Design review of a nanobody against a Bradyrhizobium syntaxin N-terminal domain-containing protein

Target sequence: MTELEVIAKNILGLKQLLRVAWEDLGSTHLGLSERREIRSQMRRAAADLHHALQDFQDEHDRLRKLHAEKCEKEAPRRVKLRLVD

Starting nanobody: QVQLVESGGGLVQAGGSLRLSCAASRRTLSSRNVAWFRQAPGKEREFVAKIEGYDDSTTYGDSVKGRFTISRDKGKNTVYLQMDSLKPEDTAVYYCAARYYAFGDYDEDAYDYWGQGTQVTVSS

Folding the sequences together gives this model.
Amino acid sequence: MTELEVIAKNILGLKQLLRVAWEDLGSTHLGLSERREIRSQMRRAAADLHHALQDFQDEHDRLRKLHAEKCEKEAPRRVKLRLVD
Amino acid sequence: QVQLVESGGGLVQAGGSLRLSCAASRRTLSSRNVAWFRQAPGKEREFVAKIEGYDDSTTYGDSVKGRFTISRDKGKNTVYLQMDSLKPEDTAVYYCAARYYAFGDYDEDAYDYWGQGTQVTVSS
């Protein structure tokens, strides 16, 4: 798996976790301790989702920079007129 | 790609101590879920210890509880496994594994990144 694929898999998993937790809070009669635990898990998952989205953007930017550097090394040269006085 | 690198393995006499280290090639292990697993020859890989990324809480396998300590280096990209009171039964290849999001787990399939392993041999 590439890094982007790993991060994307985790983003999807965190979204699923949040969806299930939200449904549980809205669809059943829960005790106070169960509700408190679900909300704690949701807060942690939401924070991780935020970080995973940032990490996805950072990895995407890293790959774009690496691709641009590789293209500069492999690109055909244009005539460098200002270097030829 | 993130790669984990273990170090600190070796040969030690029963009753001795070793400290294993795990570091990531890039993207820091700070605040990440990290676990140690081990595999003896001919056996399945087993959970040894984990440290949770969000609060540094720790959990240990029953066979190592009280003898091994997992910890995180403050401000560094390093997780340690301190192994004390070593027994011949602790002889195995030790693997570091990381899951950068969600929660740590006892199941090896939960972890996204793995090291190549470091050999620990405990002689009687």

The site is a helical surface of the target, where acidic E3, D48, D55 and E59 and basic K9, R44 and R62 accompany nonpolar V6, I7, L14 and A52. Numbering runs sequentially along each chain, not by an antibody scheme. Every structure and outcome here is a computed prediction, with no laboratory measurement behind it. Each round edits the best design so far, the incumbent.

Round 1 makes R26L, R27E, F103I and Y113R. Predicted direction of binding: downward. In the incumbent, both arginines form salt bridges with target acids, F103 rests on the target's R44, and Y113 hydrogen-bonds to its E3. The variant has no reliable pose, though a glutamate facing those acids is a plausible liability.

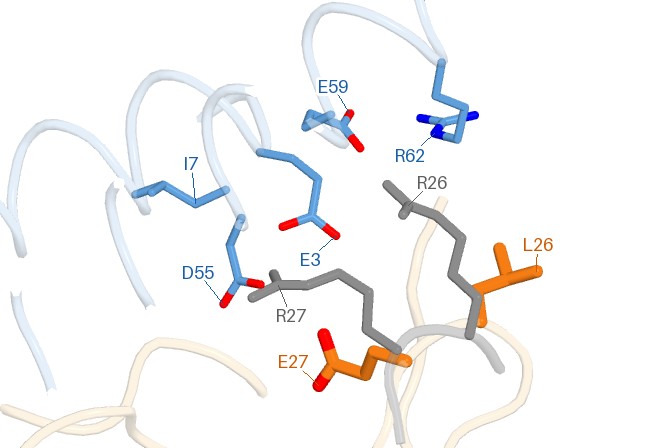
R26L and R27E overlaid on the incumbent's pose near target E3, D55, E59 and R62, with old side chains gray, new ones orange and target residues blue. In every panel, a dashed line is a polar contact in that particular model; some don't hold up in repeat predictions, and the text doesn't count them.

Round 2 tries R26Y, R27H, D112Y and Y113K, and predicted binding is reduced. The same arginines go, along with D112, which pairs with the target's K9 and hydrogen-bonds to its N10. Lost charge pairing may be the cause, but the variant cannot be placed with confidence.

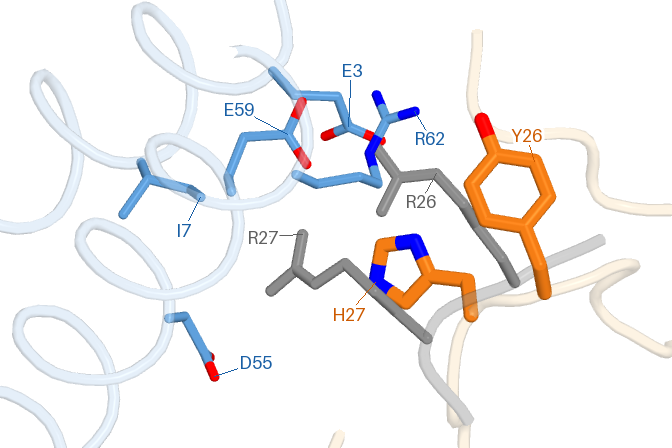
R26Y and R27H overlaid on the incumbent's pose near target E3, D55, E59 and R62.

In round 3, calculations indicate that R32F, Y101N, A102S and A110D disfavor complex formation. The incumbent's R32 pairs with target D55, while its Y101 lies against target I7, N10, A52 and D55 and hydrogen-bonds to the last. Asparagine probably cannot fill that space, although no dependable pose shows this.

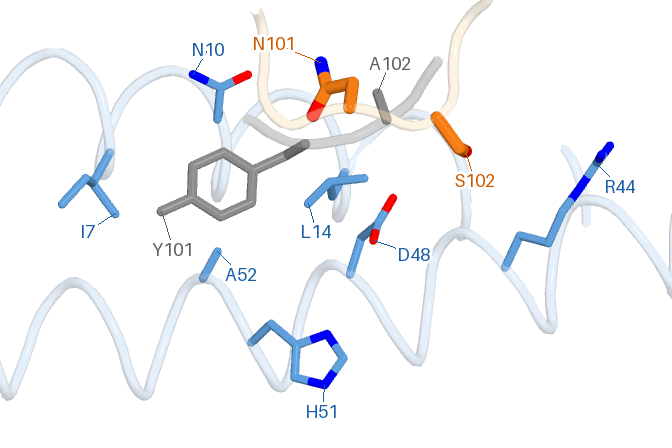
Y101N and A102S overlaid on the incumbent's pose near target I7, N10, D48 and A52.

Round 4 makes Y101E, F103Q and D112Y, and modelled binding moves downward. Two contacting rings become polar side chains, and the partner of target K9 disappears. The new contacts are uncertain, but glutamate seems poorly suited to a partly nonpolar patch beside target D55.

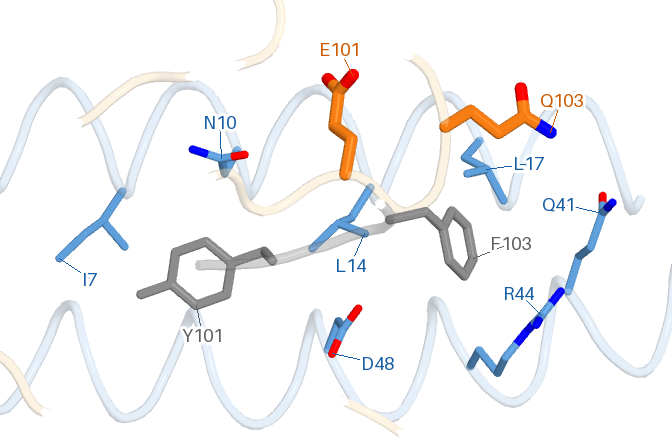
Y101E and F103Q overlaid on the incumbent's pose near target I7, N10, R44 and D48.

Predicted binding after S31N alone, in round 5: reduced. Binder S31, in CDR1, has no stable contact with the target and the variant settles into no clear pose, so contacts do not explain the result.

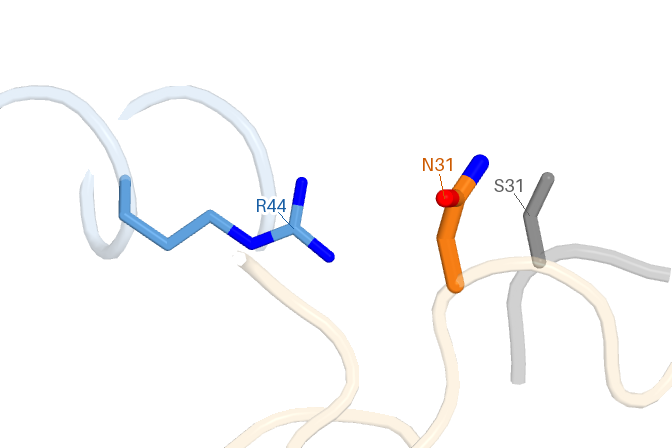
S31N with target R44.

Round 6 combines S31N, N33H and Y101I, which are calculated to favor complex formation strongly. Binder position 31 still makes no lasting contact, but H33 lies against target D48 and hydrogen-bonds to it, where N33 had no steady partner. In CDR3, I101 gives up the tyrosine's contacts and meets target L14, a natural pairing of aliphatic side chains. Binder R27 gains a salt bridge to target E59 and packing against D55, binder Y54 reaches target A47, and binder R26 loses its bridge to target E3. H33 and I101 both look useful, but neither is isolated. All three edits carry forward.

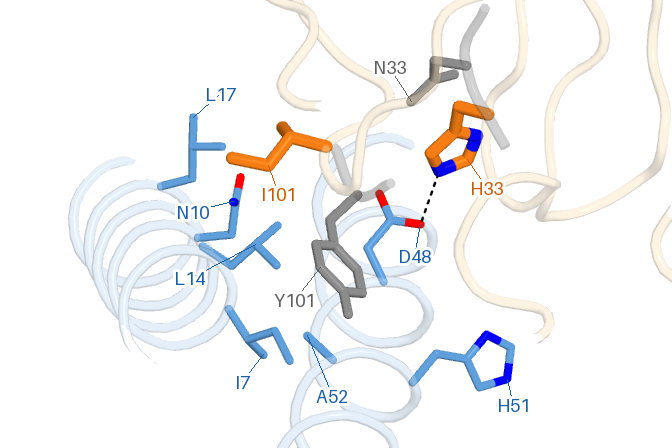
Y101I and N33H with target I7, N10, L14, D48 and H51.

Round 7 makes L29F, Y54K and I101V. Predicted direction: downward. Binder position 29 stays off the interface, and V101 still meets target L14. K54 keeps the tyrosine's contact with target A47 but loses that with R44, perhaps through charge repulsion. Binder R26 also stops leaning on target R62.

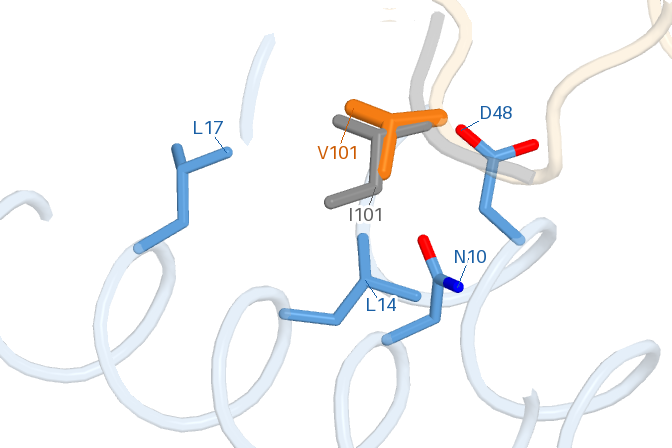
I101V with target N10, L14, L17 and D48.

After R32K in round 8, predicted binding is greatly improved. The incumbent's R32 now rests on target H51, whereas K32 forms a salt bridge with target D55, and binder I101 gains contact with target N10. Since the charge is unchanged, the shorter lysine presumably fits this arrangement better. The edit joins the incumbent.

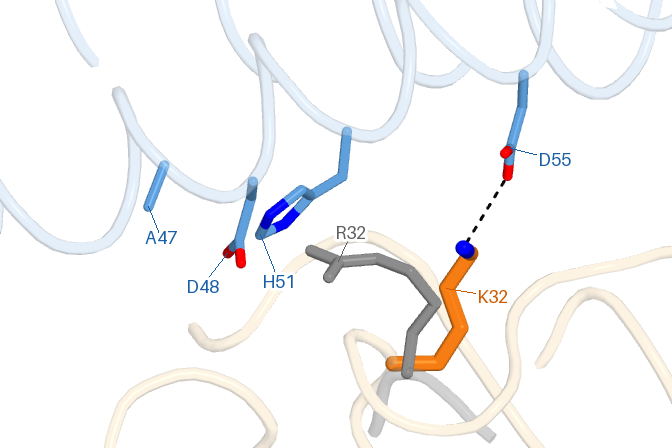
R32K with target D48, H51 and D55.

In round 9, calculations indicate that A102N, G104D, Y106D and A110D favor complex formation. The backbone hydrogen bond from binder position 102 to target D48 fades to a glancing contact, and the other positions have no steady partner before or after. The contacts do not explain the gain, which might reflect loop shape or overall charge. All four edits carry forward.

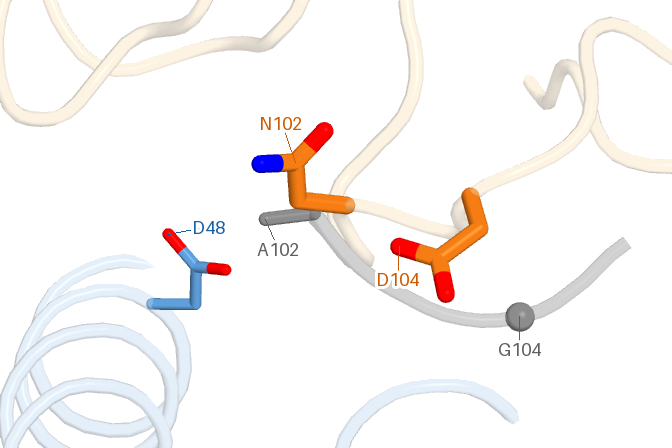
A102N and G104D with target D48.

Round 10 makes N31R, H33K and D112Y, and modelled binding moves sharply downward. In the incumbent, N31 rests on target H51, H33 hydrogen-bonds to target D48, and D112 does the same with target N10. Longer or bulkier replacements may spoil these fits, but there is no trustworthy pose to check.

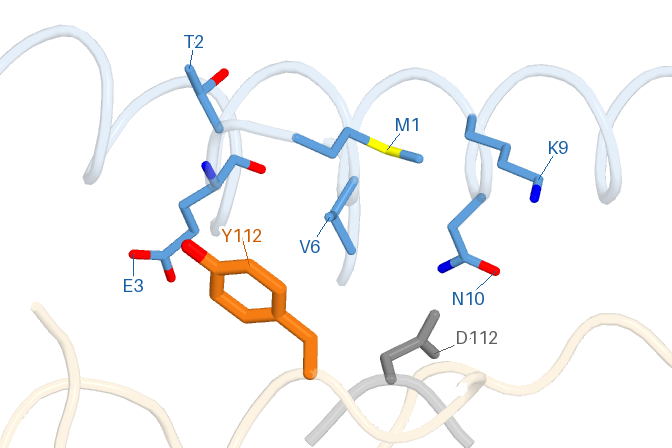
D112Y with target E3, V6, K9 and N10.

Predicted binding after R27Y, I101Y and Y113F, in round 11: greatly reduced. The edits remove salt bridges to target E3 and E59, take the hydroxyl from a tyrosine hydrogen-bonded to that E3, and put a large ring where isoleucine fits against target N10, G13 and L14. Any of these could matter, and the variant's placement is unresolved.

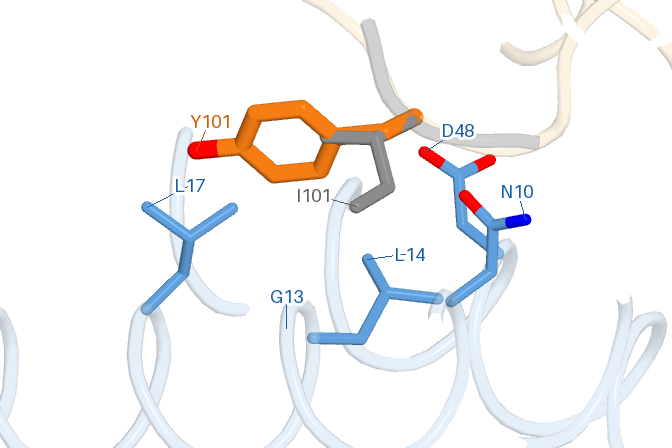
I101Y overlaid on the incumbent's pose near target N10, G13 and L14.

Round 12 tests Y100V, which is calculated to disfavor complex formation strongly. The incumbent's Y100 lies against target I7, N10, A52 and D55 and hydrogen-bonds to D55. These contacts originally belong to binder Y101, suggesting that CDR3 has shifted by a residue. Valine keeps only the contact with target N10, and binder R27 loses its packing against target E3. This single edit points to a need for tyrosine's reach, its hydroxyl, or both.

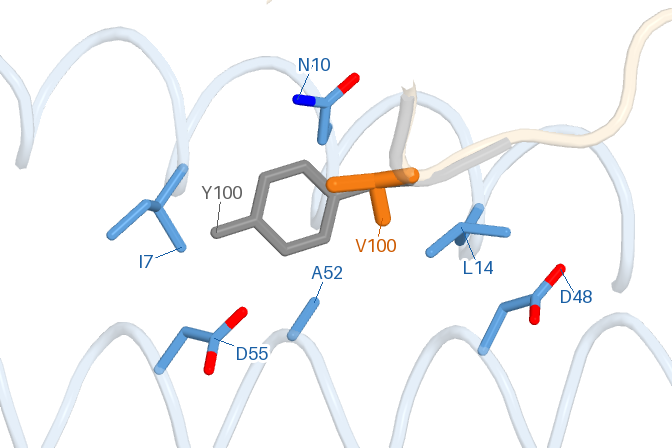
Y100V with target I7, N10, A52 and D55.

Round 13 makes R27M, N31L, Y100F and Y113H. Predicted direction: steeply downward. Methionine cannot keep R27's salt bridges, phenylalanine lacks the hydroxyl for target D55, and the other edits alter partners of target H51 and E3. The pose is uncertain, and blame cannot be apportioned.

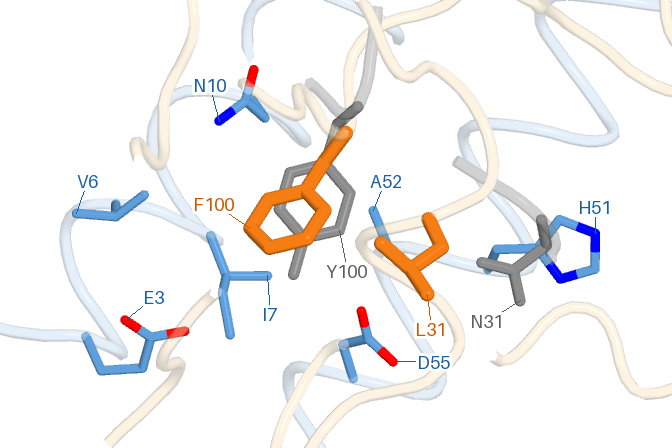
Y100F and N31L overlaid on the incumbent's pose near target I7, N10, H51 and D55.

After R26T, Y100F and N102Y in round 14, expected binding is reduced. F100 keeps the ring's packing but loses the hydrogen bond to target D55, and T26 loses the salt bridge to target E59. Y102 gains contact with target R44 and a backbone hydrogen bond to target D48. Binder I101 leaves target G13, and binder Y113 replaces D112 against target V6. The lost polar bonds plausibly outweigh the gains.

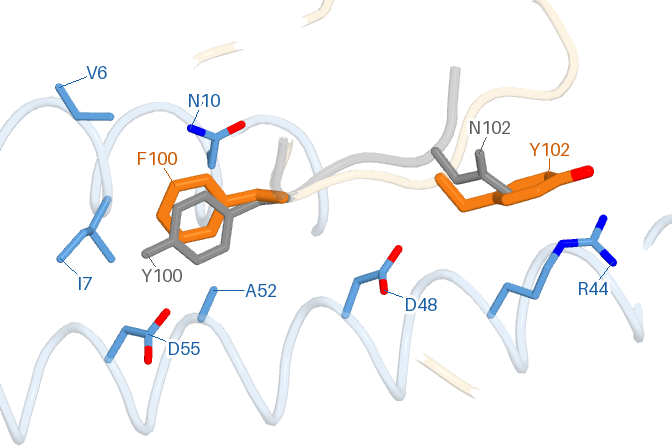
Y100F and N102Y with target I7, N10, R44, D48 and D55.

In round 15, calculations indicate that D112L strongly disfavors complex formation. Leucine still touches target V6 but cannot keep the aspartate's hydrogen bond to target N10. Packing also lapses between binder R27 and target E3, and between binder I101 and target G13. The aspartate's polar end appears to help seat the wider interface.

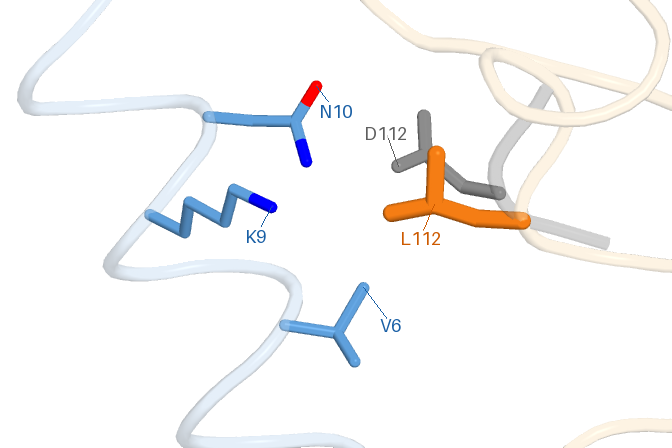
D112L with target V6, K9 and N10.

Round 16 makes R26N, R27K, N31G and Y113W, and predicted binding moves downward. N26 disengages and K27 keeps only the bridge to target E3, so neither pairs with target E59. G31 merely grazes target D48 and H51, and W113 brushes target E3 without the hydrogen bond. Binder N102 gains a backbone hydrogen bond to target D48, while I101 leaves target G13. Poorer pairing with the acids is a likely cause.

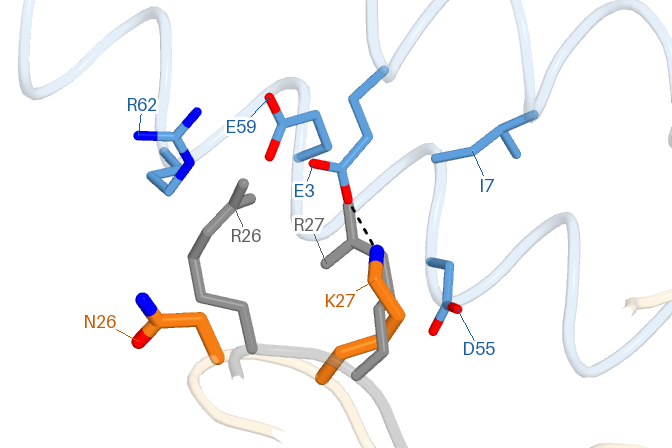
R27K and R26N with target E3, D55, E59 and R62.

The best design overall comes from round 9 and is predicted to bind far better than the start, with a confidently modelled interface. It carries S31N, R32K, N33H, Y101I, A102N, G104D, Y106D and A110D.

Final sequence: QVQLVESGGGLVQAGGSLRLSCAASRRTLSNKHVAWFRQAPGKEREFVAKIEGYDDSTTYGDSVKGRFTISRDKGKNTVYLQMDSLKPEDTAVYYCAARYINFDDDDEDDYDYWGQGTQVTVSS

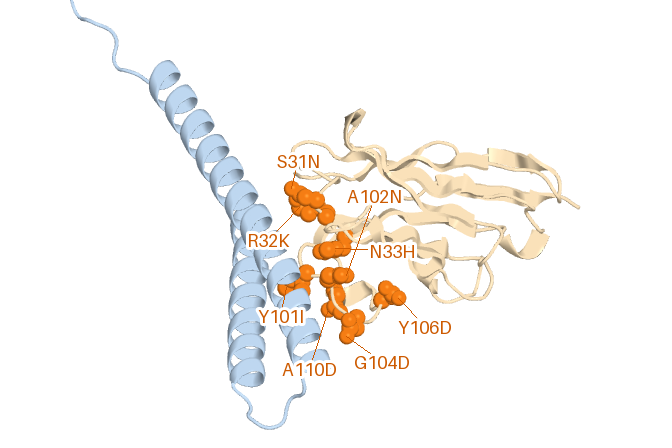
The whole final complex, with the target pale blue, the binder pale orange and side chains that differ from the start as orange spheres.

The predictions favor a CDR1 that complements the target's acids: arginines at binder positions 26 and 27 for target E59 and E3, lysine rather than arginine at 32 for target D55, and histidine at 33 for target D48. In CDR3 they favor tyrosine at 100 across target I7, N10, A52 and D55, isoleucine at 101 against target L14, and aspartate at 112 for target N10. Binder Y54 and Y113 complete the interface at target R44 and E3 respectively. Single edits support K32, Y100 and D112, while the other preferences, including the added CDR3 aspartates, rest on grouped edits. The predictions argue against shrinking position 100 or making 112 nonpolar and, less directly, against removing the arginines at 26 and 27 or placing lysine beside the target's R44.